Interviewer: The target is a DUF7674 domain-containing protein from Promicromonospora citrea: MNSAERTVVDLVREIPYFEDVLLAHSFAPDVVLPHVFFSLVLEEVMADFNSSANSFDRAALFAFLERCLAGRQEEVVEVVTTSFIDDLPWPGQEGEEIVDELPPLLAEEYRRSHSTG

The starting design is a 64-residue minibinder: MSEEEEEEEKMLKSIKERFPEYSAMVMILLYRLRNNDLDEEIREKAMRFIEFMIEKMERLLKQL

Modelled complex:
């Protein structure tokens, strides 16, 4: 199991709310698809944010992702960047206010990927 | 290697890693929907995930 796959398992362990996301796309018990997983996490986060449901601890999720970036493992940084951060709303799109909740490393990466244009 | 070539190589590597995952997920969910292998509640969620994965694949293709 590579570091990105291990990170998925660690996230579900720390934030059990996302266990259903892992189970929904894992038809074989030992298959983990990190890019799918983090993409679906983003979808759940934005749906929850836009509906104000407050179904899980969003600050804990962002703290977890911040640690992923701080760890600087290439595979982990790549999946968090490409499958979560890059797909956050652009300025002017629905839910852009969630960007105000990002810790420093996530915020820096958001600005890097959303700065051109 | 120039800065532009490094960025292009990184983008192509990322597409090569992501596209098969999105495609695999779509195929698995379509198979389960066709076989009526999901209850009604999960069935609606599966359709939403398929649409989302297709959007992700379309965005990747536009980068090529």
């Amino acid at each position: 199991m590579n570091s990105a796959e291990r990170t998925v398992v660690d996230l579900v362990r720390e934030i059990p709310y996302f266990e259903d996301v892992l189970l929904a796309h894992s038809f074989a018990p030992d298959v983990v698809l990190p890019h799918v997983f983090f993409s679906l996490v983003l979808e759940e986060v934005m749906a929850d944010f836009n509906s104000s449901a407050n179904s899980f601890d969003r600050a804990a999720l962002f703290a977890f992702l911040e640690r992923c970036l701080a760890g600087r493992q290439e595979e982990v940084v790549e999946v968090v960047t490409t499958s979560f951060i890059d797909d956050l709303p652009w300025p002017g799109q629905e839910g852009e206010e969630i960007v105000d909740e990002l810790p420093p490393l996530l915020a820096e990466e958001y600005r890097r990927s959303h700065s051109t244009g | 290697m120039s800065e532009e070539e490094e960025e292009e190589e990184k983008m192509l590597k990322s597409i090569k890693e992501r596209f098969p995952e999105y495609s695999a997920m779509v195929m698995i969910l379509l198979y389960r929907l066709r076989n009526n292998d999901l209850d009604e509640e999960i069935r609606e969620k599966a359709m939403r995930f398929i649409e989302f994965m297709i959007e992700k694949m379309e965005r990747l293709l536009k980068q090529l």

Where do they meet?

Designer: Every structure and binding outcome here is computed, not measured. Two binder helices cover a mostly helical site. The first lies against target Phe27, Leu33, His35 and Val36. The second meets target Val36, Ser39 and Leu40, and the acidic Glu43 and Asp87.

Interviewer: Is the binder mutant with I28L, L29F and F49L worth synthesizing for tighter binding?

Designer: Probably not; predicted binding is about the same, so the start remains the running best. Binder positions 28 and 49 still touch target Phe27 and Leu40 respectively, while position 29 shifts from target Phe27 to Ala24. Binder Arg48 loses its salt bridge to target Glu43.

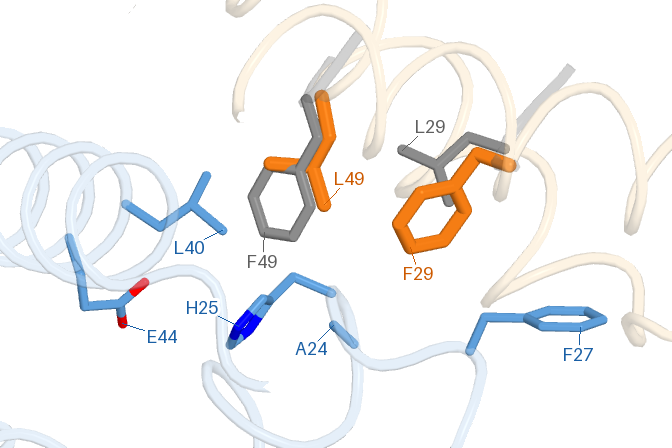
F49L and L29F near target Ala24, Phe27 and Leu40, with old side chains gray, new ones orange and target residues blue. Dashes in these pictures mark polar contacts in a single prediction; a bond that most other predictions lack is treated as absent in the text.

Interviewer: Does N36M improve or worsen predicted binding?

Designer: It improves it and is carried forward. Neither side chain at this loop position steadily touches the target, so the effect may be indirect. Binder Phe49 gains packing against target His25 and Val36, although binder Arg48 loses its bridge to target Glu43.

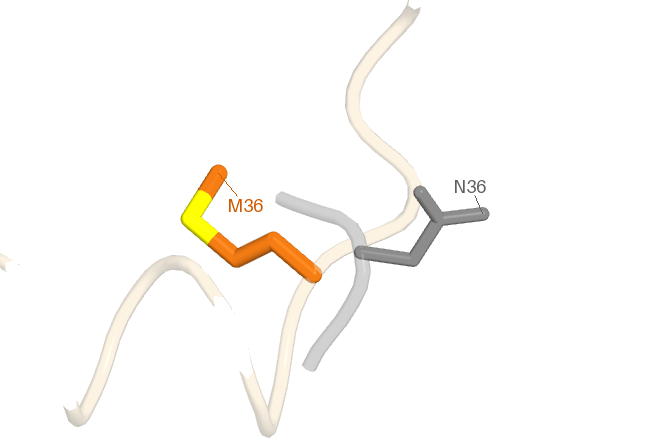
N36M, with the old binder laid onto the new pose and no target residue nearby.

Interviewer: Is E21K a stronger binder than the running best?

Designer: No, it is predicted to be far weaker. Binder Glu21 packs against target Leu33 and His35 and hydrogen-bonds to the backbone of His35 and Val36. The mutant cannot be placed reliably, perhaps because lysine's positive tip cannot accept hydrogen bonds.

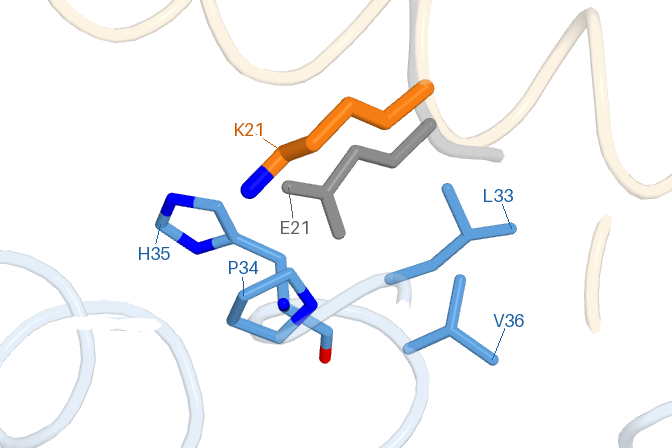
E21K laid onto the earlier pose, beside target Leu33, His35 and Val36.

Interviewer: Is binding preserved with E21D, F49L and F52V?

Designer: No, predicted binding is reduced. The binder's shorter Asp21 keeps the backbone bond to target His35 but misses Val36. Binder Leu49 trades target His25 and Val36 for Ala24, and binder Val52 only grazes target Leu40 and Glu43, where phenylalanine packed. No one substitution can be blamed.

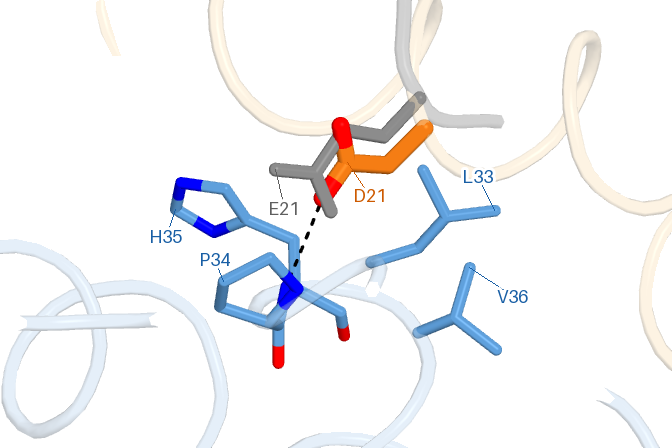
E21D beside target Leu33, His35 and Val36.

Interviewer: Does the mutant with E21M, M25I and K56R hold on more tightly?

Designer: Seemingly not; its modelled grip loosens sharply, and no dependable complex emerges. Methionine cannot reproduce binder Glu21's hydrogen bonds. But binder Met25 packed against target His25, Leu33 and Val36, and binder Lys56 paired with target Asp87, so any of the three could contribute.

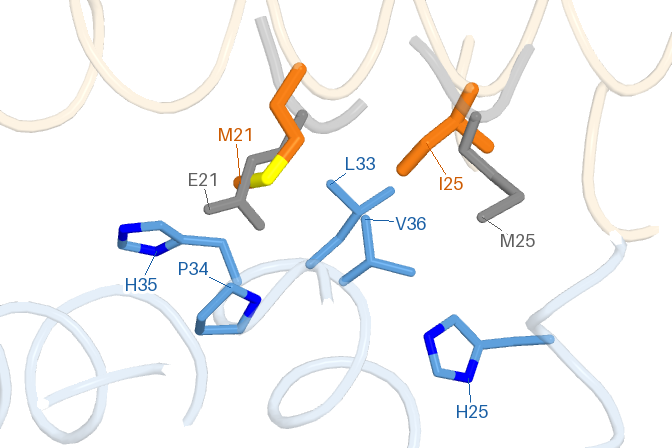
E21M and M25I laid onto the earlier pose, near target His25, Leu33, His35 and Val36.

Interviewer: Would M25Y with R32K and F52L be worth making?

Designer: No, it is expected to bind far worse. The substitutions alter binder Met25 over target Val36, binder Arg32 against target Phe27, and binder Phe52 over target Leu40. Tyrosine might crowd the methionine's site, but without a trustworthy structure that is a guess.

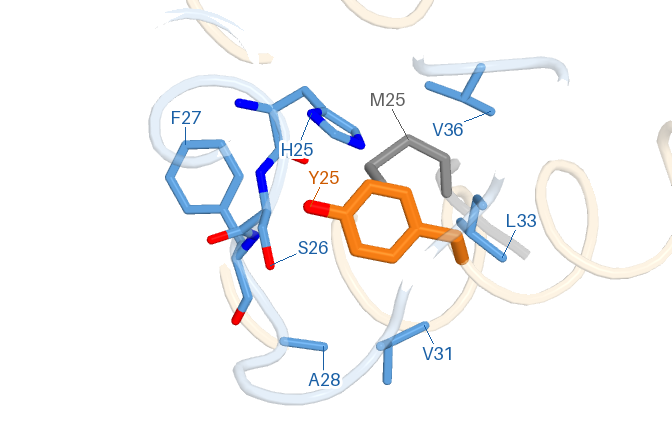
M25Y laid onto the earlier pose, among target His25, Phe27, Leu33 and Val36.

Interviewer: Does K56E help or hurt?

Designer: It hurts predicted binding badly, leaving the binder's placement uncertain. Binder Lys56 formed a salt bridge with target Asp87, and reversing the charge plausibly turns attraction into repulsion.

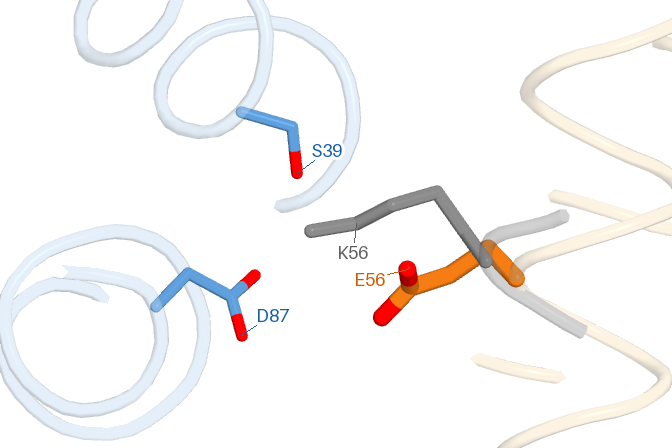
K56E laid onto the earlier pose, near target Ser39 and Asp87.

Interviewer: Do E21Q, I28M and R32Y make a stronger binder?

Designer: No, a weaker one, by prediction. Binder Gln21 keeps the backbone bond to target His35 but not Val36. Binder Met28 still rests on target Phe27, whereas binder Tyr32 hardly reaches it and loses arginine's bond to its backbone. These effects cannot be separated here.

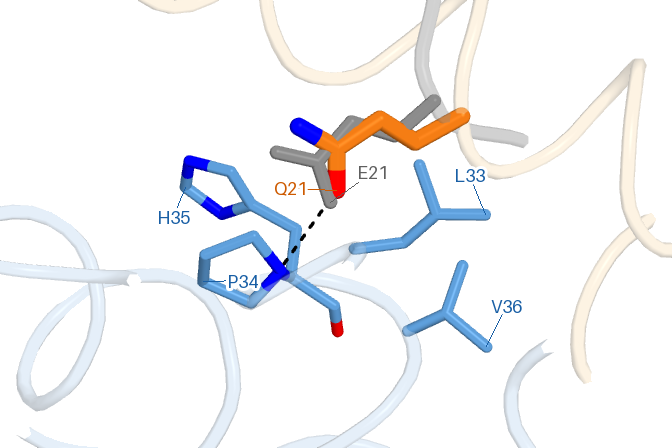
E21Q beside target Leu33, His35 and Val36.

Interviewer: Is binding preserved with K45R?

Designer: Preserved and improved in the prediction, so it joins the running best. Neither lysine nor arginine makes a lasting target contact from this second-helix position, so the contacts don't explain the gain.

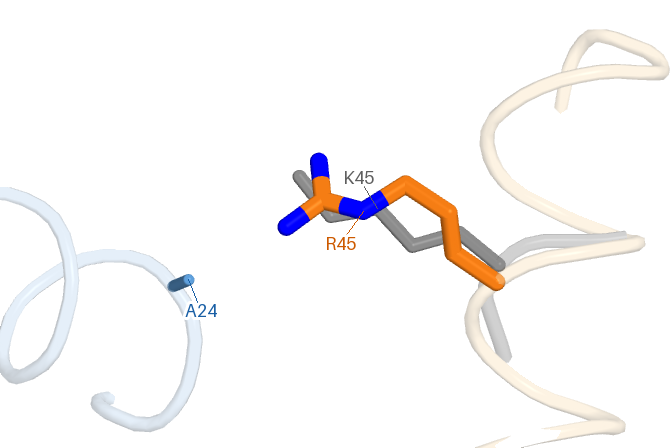
K45R near target Ala24.

Interviewer: Does K56R tighten the grip?

Designer: Seemingly not; the computed grip is far looser. Arginine keeps the bridge to target Asp87 and adds one to Glu43, but loses lysine's hydrogen bond to target Ser39. Binder Ser14 also loses its bond to target Glu78. I infer that position 56 depends on lysine's shape as well as its charge.

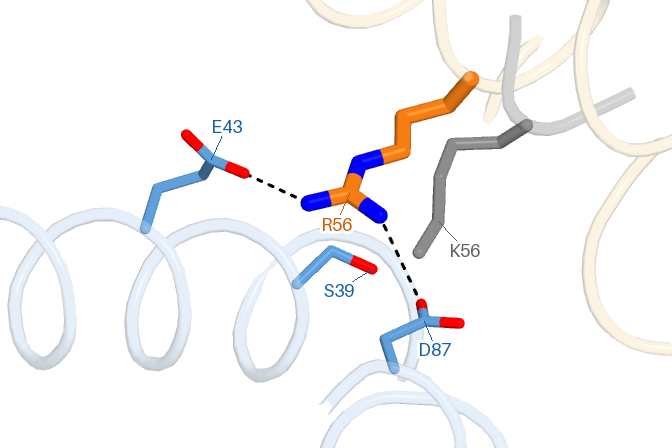
K56R among target Ser39, Glu43 and Asp87.

Interviewer: Is R32E worth synthesizing?

Designer: No, it is predicted to bind worse. Glutamate still lies against target Phe27, but binder Met25 loses contact with that residue, and binder Ser14 loses its bond to target Glu78. Extra negative charge may suit this acidic target poorly.

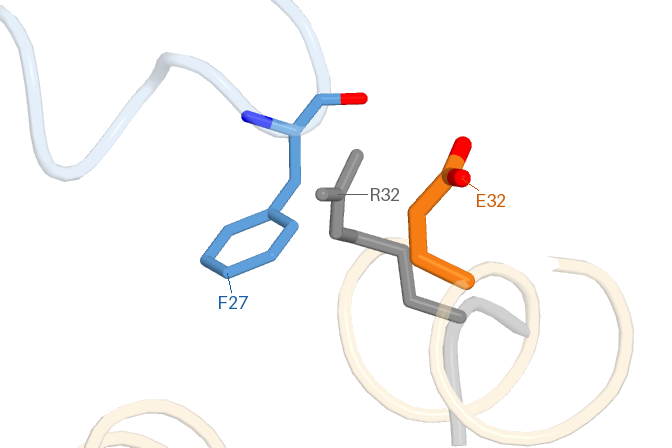
R32E beside target Phe27.

Interviewer: Does I28L alone improve or worsen binding?

Designer: It worsens predicted binding. Binder Ile28 sits against target Phe27, while leucine only brushes target Ala28. The two are the same size, so branching may matter. Leucine did reach Phe27 alongside L29F and F49L, suggesting that its fit depends on its surroundings.

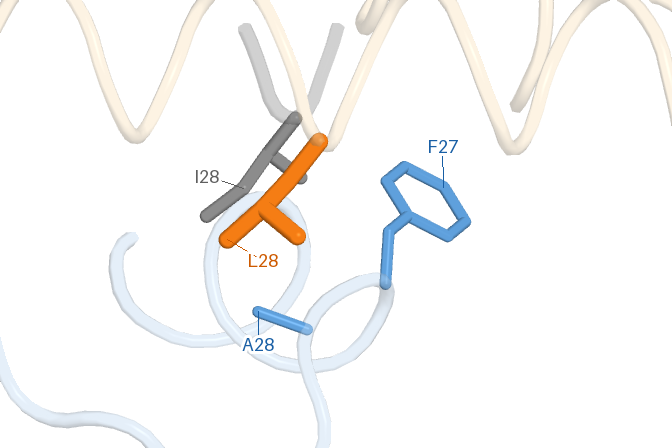
I28L near target Phe27 and Ala28.

Interviewer: Is Y22S stronger than the running best?

Designer: No, it is computed to be much weaker, with no reliable docked arrangement. Binder Tyr22 covers target His35 and Val36, and serine is probably too small to replace that ring.

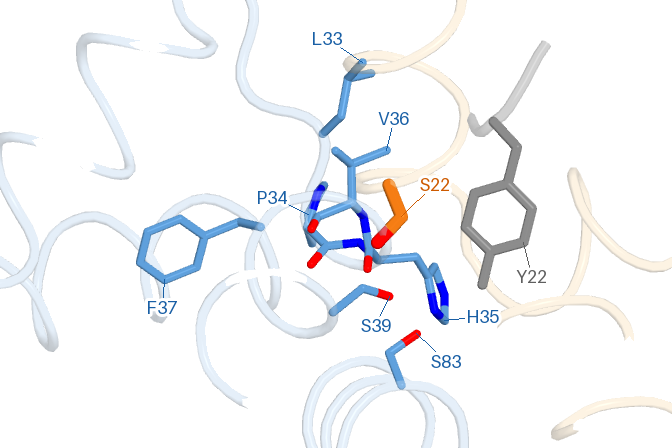
Y22S laid onto the earlier pose, near target His35, Val36, Ser39 and Ser83.

Interviewer: Does F52T preserve binding?

Designer: No, predicted binding falls steeply. Binder Phe52 spreads across target Ser39, Leu40 and Glu43, while threonine offers only a hydrogen bond to Glu43. Binder Met25 also loses target Leu33. A polar contact apparently cannot repay the lost packing.

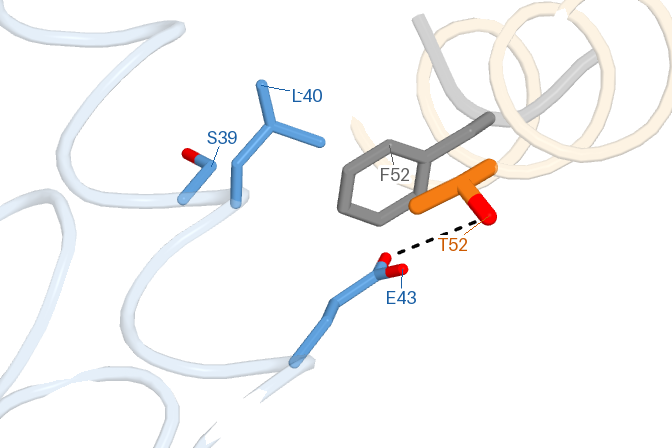
F52T beside target Ser39, Leu40 and Glu43.

Interviewer: Does the mutant with E3L, P20S and A24M hold on more tightly?

Designer: Seemingly yes, as modelled, and all three are kept. Binder Met24 reaches target Leu33, where alanine made no steady contact, and binder Glu21 gains a further hydrogen bond to target His35. Binder positions 3 and 20 stay off the interface. The added hydrophobic packing is a plausible cause, but it isn't isolated.

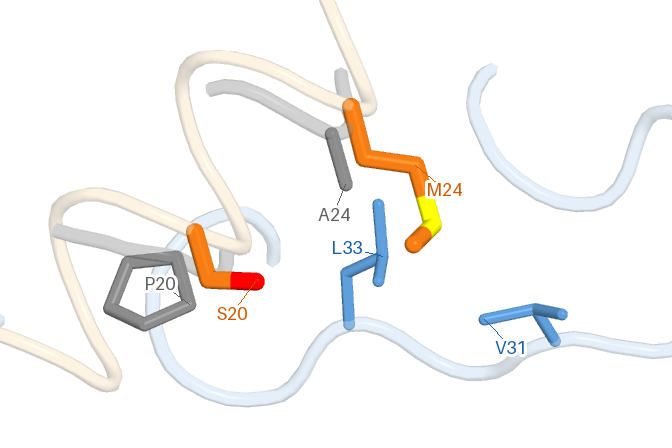
A24M and P20S with target Val31 and Leu33.

Interviewer: Would E21Q with E40G and F52L be worth making?

Designer: No, expected binding is far worse. Binder Gln21 retains only the target His35 backbone among its hydrogen-bond partners, and binder Leu52 keeps target Glu43 but loses Ser39 and Leu40. Binder position 40 makes no steady contact, though glycine could destabilize its helix.

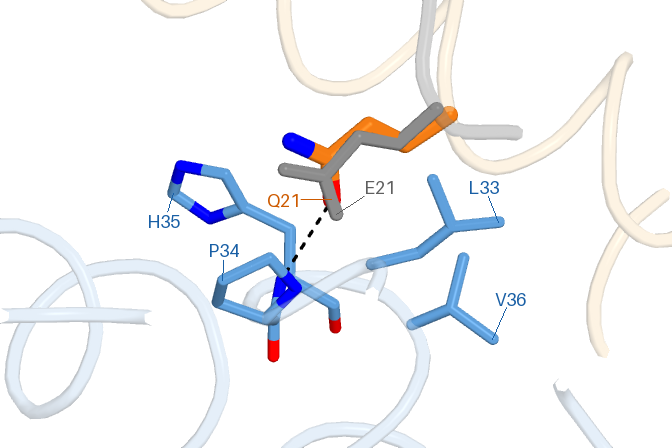
E21Q near target Leu33, His35 and Val36.

Interviewer: Do Y22F, F49I and E51K improve or worsen binding?

Designer: They improve predicted binding and become part of the running best. Binder Phe22 keeps tyrosine's packing on target His35 and Val36, suggesting that the hydroxyl is dispensable. Binder Ile49 only skims target Ala24 and Leu40, giving up firmer contact with Val36 and Leu40. Binder position 51 stays clear of the target, and binder Arg45 gains a salt bridge to target Asp20. The credit belongs to the set.

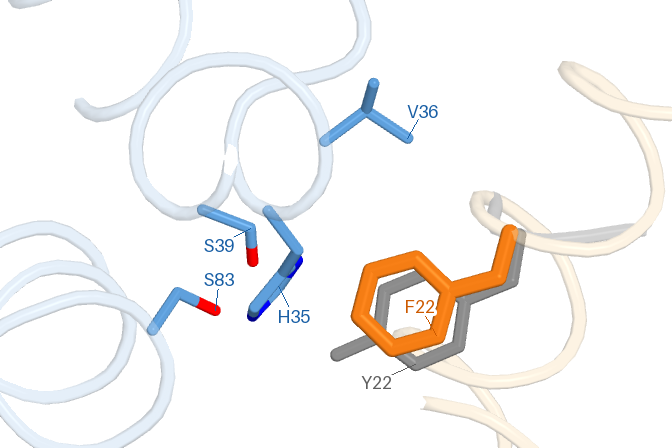
Y22F near target His35, Val36, Ser39 and Ser83.

Interviewer: Is E21Q alone stronger than the running best?

Designer: No, it is predicted to be about equivalent, so glutamate stays. Glutamine keeps the packing on target Leu33 and His35 and the bond to the His35 backbone, while losing the other hydrogen bonds. The charge therefore seems dispensable here, and the earlier E21Q mutants may have suffered from their other substitutions.

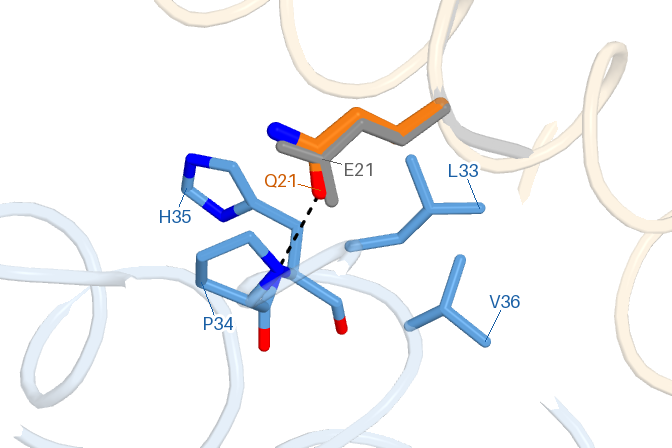
E21Q alongside target Leu33, His35 and Val36.

Interviewer: Which design is best overall?

Designer: The one carrying E3L, P20S, Y22F, A24M, N36M, K45R, F49I and E51K. It is predicted to bind far better than the start, with a confidently modelled interface. Its sequence is: MSLEEEEEEKMLKSIKERFSEFSMMVMILLYRLRNMDLDEEIRERAMRIIKFMIEKMERLLKQL

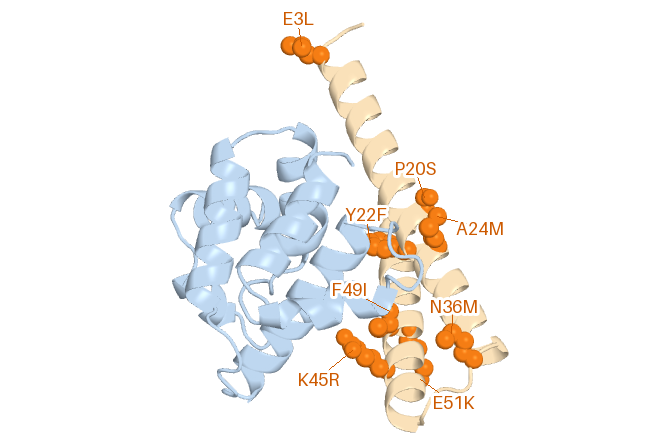
The final complex, with the target pale blue, the binder pale orange and side chains that differ from the start as orange spheres.

Interviewer: What does this target want from a binder?

Designer: The predictions favor aromatic rings at binder position 22, over target His35 and Val36, and at 52, over target Ser39, Leu40 and Glu43. They favor glutamate or glutamine at 21, accepting a hydrogen bond from the target His35 backbone, and specifically lysine at 56, opposite target Asp87.

Around that core, they favor binder Ile28 and Arg32 against target Phe27. Binder Met24 and Met25 cover target Leu33, though neither was changed alone. Binder Met36 and Arg45 help for less clear reasons, and position 49 seems tolerant. The predictions argue against small polar replacements for either ring, lysine at 21, leucine alone at 28, glutamate at 32 or 56, and assuming that arginine can stand in for lysine at 56.